# Fitting a nanobody to a DUF5615 protein

How does a binder hold a surface where charged and oily groups lie side by side? Burying hydrocarbon is favorable, but stripping water from a charge is costly unless a partner takes its place. That is the problem a nanobody faces on the helices and strand of our target, a bacterial DUF5615 domain-containing protein.

Target: MSFLRRSWKKLRIVVDENVDYRIMKYLRNEGFNIISVLEDYRSISDQAVLSLAKEKGALILTEDKDFGGWVFSYKEKNIGIIFLRYKPNEIKEISHTLLRLLQKYGSALTKKFTVIRANKIRIRELL

Starting nanobody: QVQLVESGGALVQPGGSLRLSCAASGFTSDFSDTRWYRQAPGKEREWVATIWQDSSYTAYEDSVKGRFTISRDDARNTVYLQMNSLKPEDTAVYYCAKLVQKGPELEFQWSWGQGTQVTVSS

All structures and outcomes here are computed predictions, and none has been checked by experiment. Each mutant is built on the running best and compared with it. Numbering is sequential along each chain, not by an antibody scheme.

## Q53D

Q: The binder's Q53, in CDR2, only grazes target R100. Claim: the Q53D mutant is a better predicted binder than the start. Agree or disagree?

A: Agree, it is predicted to bind far better. Aspartate forms a salt bridge with R100, and this charge pairing probably drives the gain. Binder D30 also gains a backbone hydrogen bond to target K104, and binder W52 meets target F3. This mutant becomes the running best.

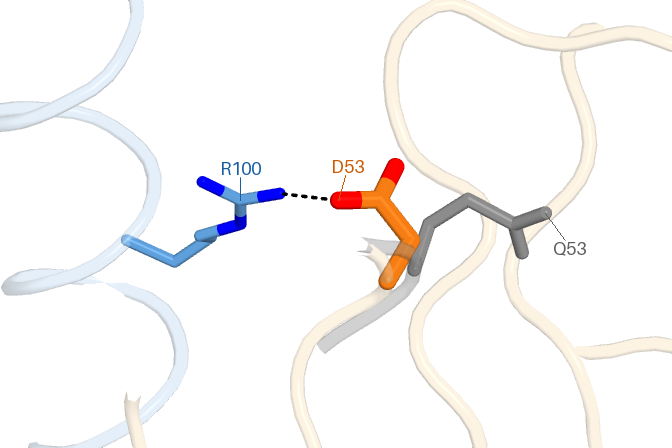
Q53D beside target R100, with the old side chain gray, the new one orange and target residues blue. In every panel, a dashed line is a polar contact in that particular model; a bond that most other predictions lack is treated as absent in the text.

## D53T

Q: Binder D53 pairs with target R100. If the D53T mutant were made, would it lose grip on the target?

A: Yes, its predicted grip would loosen greatly. No reliable bound arrangement emerges. Threonine is neutral, like glutamine, so the missing negative charge is the likely cause. D53 stays.

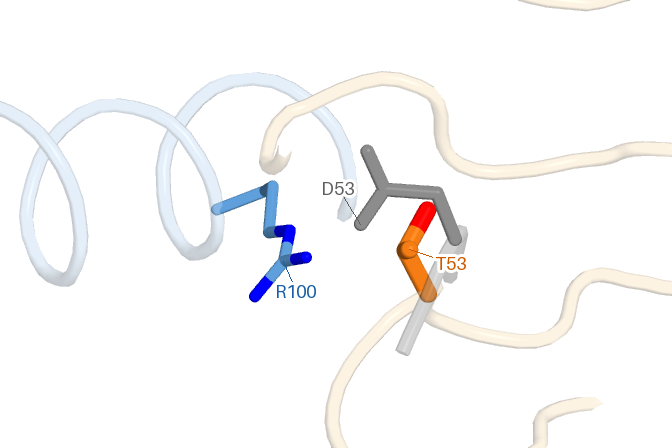
D53T, shown with target R100.

## D30Y

Q: In CDR1, binder D30 has a backbone hydrogen bond to target K104. Can D30Y be regarded as beneficial for engagement?

A: No, it is predicted to be highly detrimental, and the binder's placement becomes uncertain. A backbone bond does not explain a side-chain preference, but a small acid may suit this positive neighborhood better than a bulky ring.

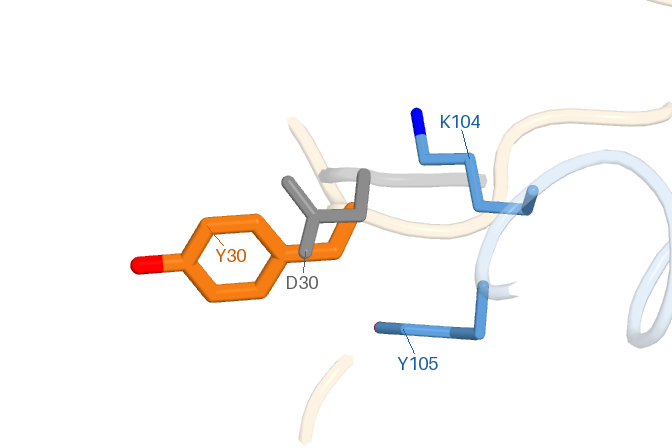
D30Y, shown with target K104 and Y105.

## F108T

Q: Binder F108, in CDR3, rests against I121 of the target's strand, and their backbones share a hydrogen bond. Does F108T compromise recognition?

A: Yes, predicted recognition is severely compromised. The complex is too uncertain to read contacts from, but small, polar threonine probably cannot replace the ring's broad hydrophobic surface.

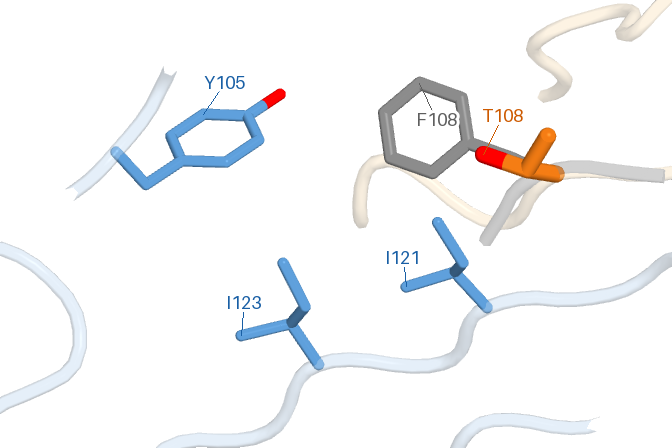
F108T, shown with target Y105, I121 and I123.

## Y57F

Q: Binder Y57, in CDR2, hydrogen-bonds to target Y26 and lies against target H96 and L99. Claim: the Y57F mutant is a better predicted binder than the running best. Agree or disagree?

A: Agree, it is predicted to bind better. The ring keeps H96 but loses Y26 and L99, while binder W52 parts from target F3. These losses do not explain the gain; perhaps the hydroxyl costs more to dehydrate than its bond repays. Y57F is carried forward.

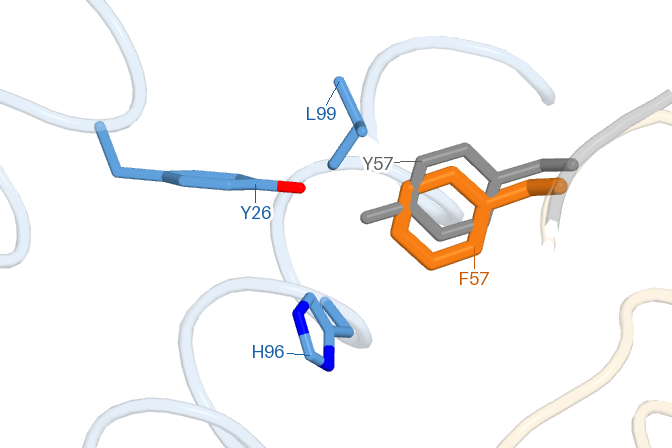
Y57F, shown with target Y26, H96 and L99.

## S55G

Q: Binder S55, in CDR2, has no lasting contact with the target. Would the S55G mutant lose grip?

A: No, its modelled grip stays about the same. Glycine finds no steady partner either, which may explain the tolerance, although binder F57 picks up target L99 and binder A59 picks up target H96. The running best keeps serine.

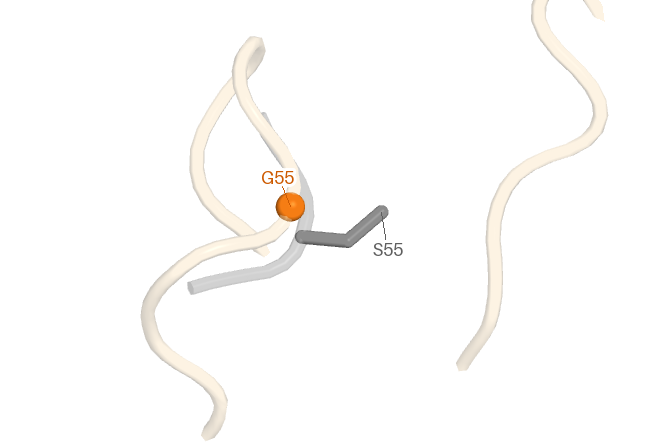
S55G, with no target residue close enough to draw.

## E107Y

Q: Binder E107, in CDR3, brushes target K120, I121 and R122. Can E107Y be regarded as beneficial for engagement?

A: No, it is predicted to be inconsequential. Tyrosine lies against K120 and R122, and binder E105 gains a salt bridge to R122. These contacts may simply offset removing an acid near two positive residues. E107 stays.

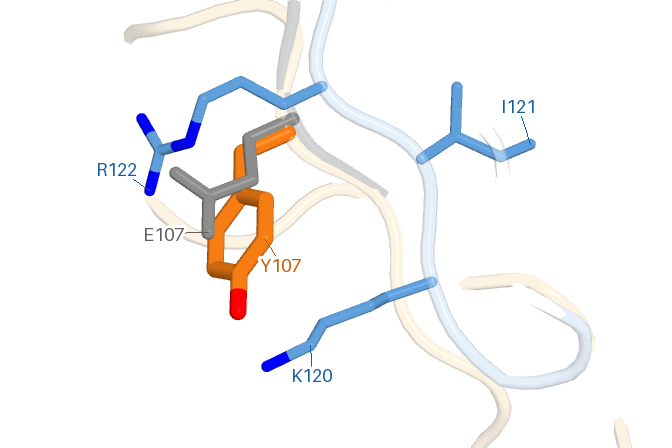
E107Y, shown with target K120, I121 and R122.

## F57R

Q: Binder F57 leans on H96 in a target helix. Does F57R compromise recognition?

A: Yes, predicted recognition is compromised. Arginine trades H96 for a salt bridge to target E30. Binder D53 and D54 gain bridges to target K104 and R100 respectively, and binder F31 reaches target Y105, but binder R35 loses its bridge to target E93. The new charge pairs apparently cannot replace a nonpolar ring, so F57 stays.

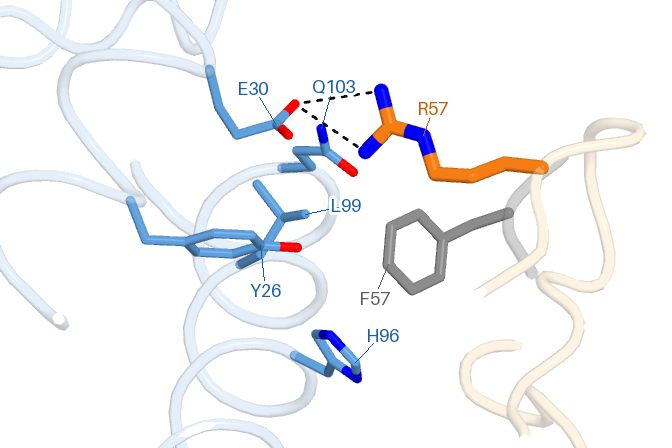
F57R, shown with target Y26, E30, H96, L99 and Q103.

## W52Q

Q: Binder W52, in CDR2, covers target L99, R100 and Q103. Claim: the W52Q mutant is a better predicted binder than the running best. Agree or disagree?

A: Disagree; it is predicted to bind far worse, with no well-defined complex. Glutamine may sacrifice the ring's packing while pushing a polar amide into the interface.

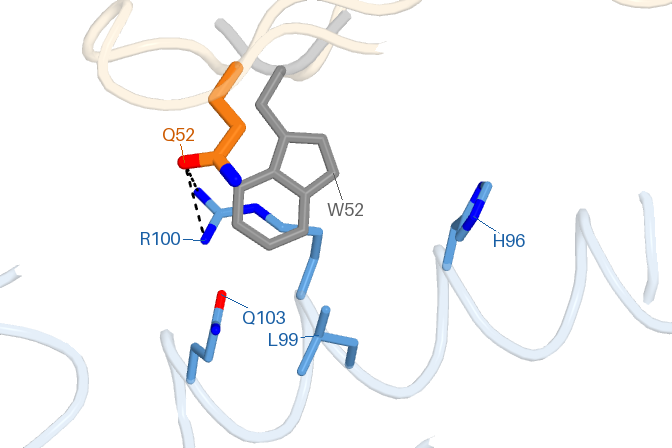
W52Q, shown with target H96, L99, R100 and Q103.

## L99P

Q: The binder's own L99, in CDR3, touches target I121. If the L99P mutant were made, would it lose grip?

A: Yes, its computed grip would loosen sharply, and its position on the target is unresolved. Proline restricts the backbone and lacks an amide hydrogen, so it may distort CDR3 as well as remove leucine's contact.

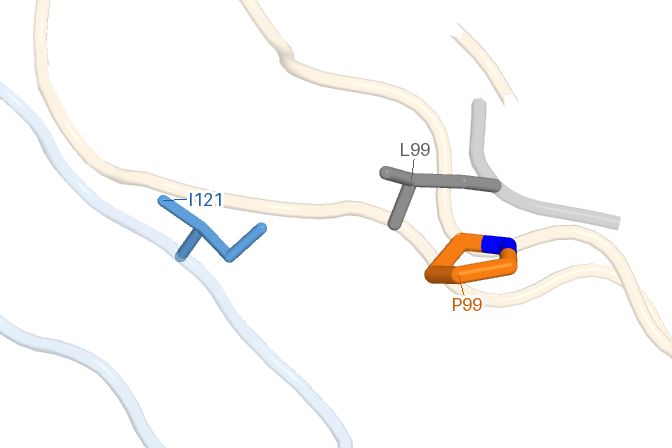
L99P laid onto the running best's pose, with target I121.

## F108I

Q: Binder F108 holds target I121 through both packing and a backbone hydrogen bond. Can F108I be regarded as beneficial for engagement?

A: No, it is predicted to be strongly detrimental. Isoleucine keeps both interactions, yet binder F31 loses target L101 and binder L99 loses target I121. Together with the threonine result, this suggests that the ring supports a hydrophobic cluster that shorter, branched side chains cannot maintain.

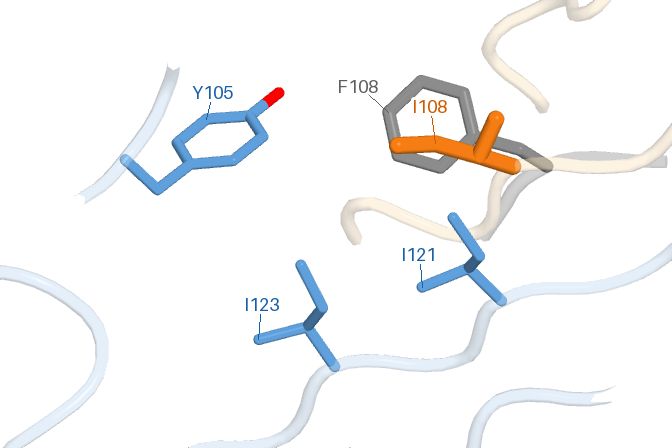
F108I, shown with target Y105, I121 and I123.

## W52D

Q: Target R100 is among binder W52's packing partners, along with L99 and Q103. Does W52D compromise recognition?

A: Yes, predicted recognition suffers badly, and no trustworthy arrangement appears. Binder D33 and D53 already pair with R100, so another acid may bring repulsion and a dehydration cost while giving up the ring's packing.

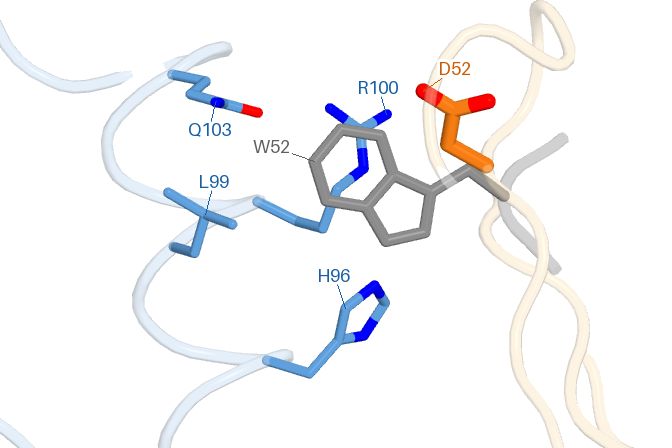
W52D, shown with target H96, L99, R100 and Q103.

## W52Y

Q: Tyrosine offers a different aromatic ring where binder W52 meets target L99, R100 and Q103. Claim: the W52Y mutant is a better predicted binder than the running best. Agree or disagree?

A: Disagree; it is expected to bind far worse. Tyrosine keeps R100 and hydrogen-bonds to Q103, but loses L99. It may retain bulk without tryptophan's fit, though the contacts hardly explain so large a drop.

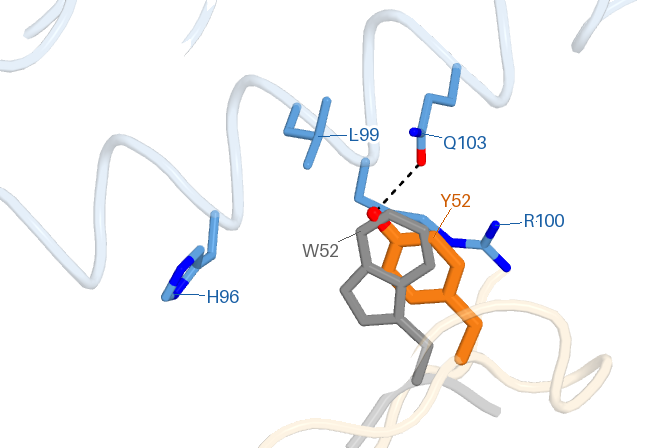
W52Y, shown with target H96, L99, R100 and Q103.

## W52S

Q: Serine is much smaller than binder W52, which spans target L99, R100 and Q103. Would the W52S mutant lose grip?

A: No, its predicted grip would tighten. Serine touches only R100, but binder F57 now reaches target L99 and R100, and binder D53 adds a salt bridge to target K104. Binder R35 loses its bridge to target E93. Serine is plausibly small enough to let its neighbors settle closer, where glutamine, aspartate and tyrosine are too large or too costly to bury. This mutant becomes the running best.

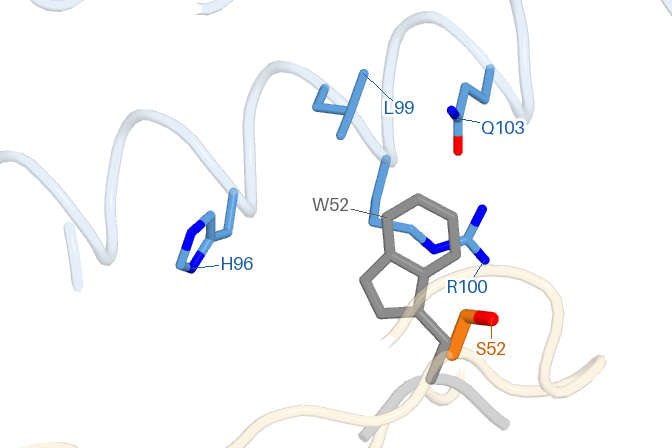
W52S, shown with target H96, L99, R100 and Q103.

## D53Y

Q: Binder D53 now bridges target R100 and K104. Can D53Y be regarded as beneficial for engagement?

A: No, it is predicted to be detrimental. Tyrosine lies along K104 and hydrogen-bonds to it, but both salt bridges vanish. Binder D30 also loses its bond to K104, and binder F31 loses target I121. As with glutamine and threonine, the absent charge probably matters. D53 stays.

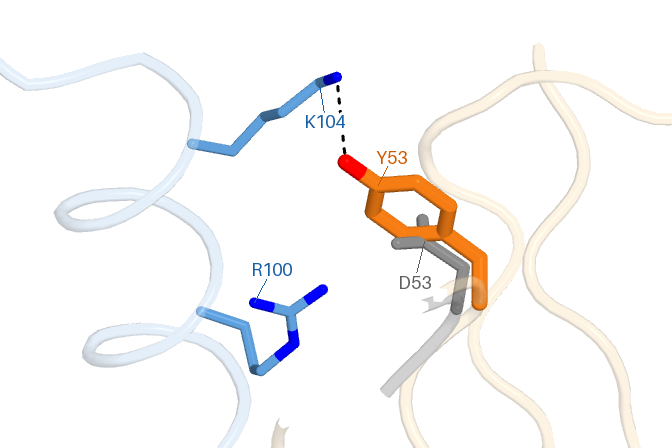
D53Y, shown with target R100 and K104.

## What this target wants

The best design overall carries W52S, Q53D and Y57F. It is predicted to bind far better than the start, with a confidently modelled interface.

Final nanobody: QVQLVESGGALVQPGGSLRLSCAASGFTSDFSDTRWYRQAPGKEREWVATISDDSSFTAYEDSVKGRFTISRDDARNTVYLQMNSLKPEDTAVYYCAKLVQKGPELEFQWSWGQGTQVTVSS

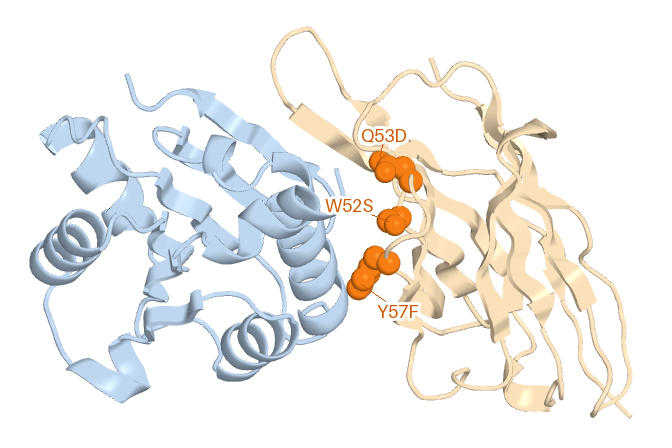
The final complex, with the target pale blue, the binder pale orange and the side chains that differ from the start as orange spheres.

Along the target's helical face, the predictions favor acids near R100 and K104, particularly binder D53 and D30. They also favor phenylalanine at binder position 57, against target H96, L99 and R100, with a small serine at 52. Tryptophan is the runner-up at 52.

Along the target's strand and adjoining loop, binder L106, F108 and W110 make backbone hydrogen bonds to I123, I121 and N119. Position 108 prefers phenylalanine, which joins binder F31 against target Y105 and I121. Other modelled contacts, untested by edits, link binder D33 to target R100, binder R35 and Y37 to target E93, and binder W47 and D62 to target K92.

In the binder, glycine at 55 and tyrosine at 107 are tolerated. The predictions argue against neutral residues at 53, tyrosine at 30, arginine at 57, proline at 99, short branched side chains at 108, and glutamine, aspartate or tyrosine at 52.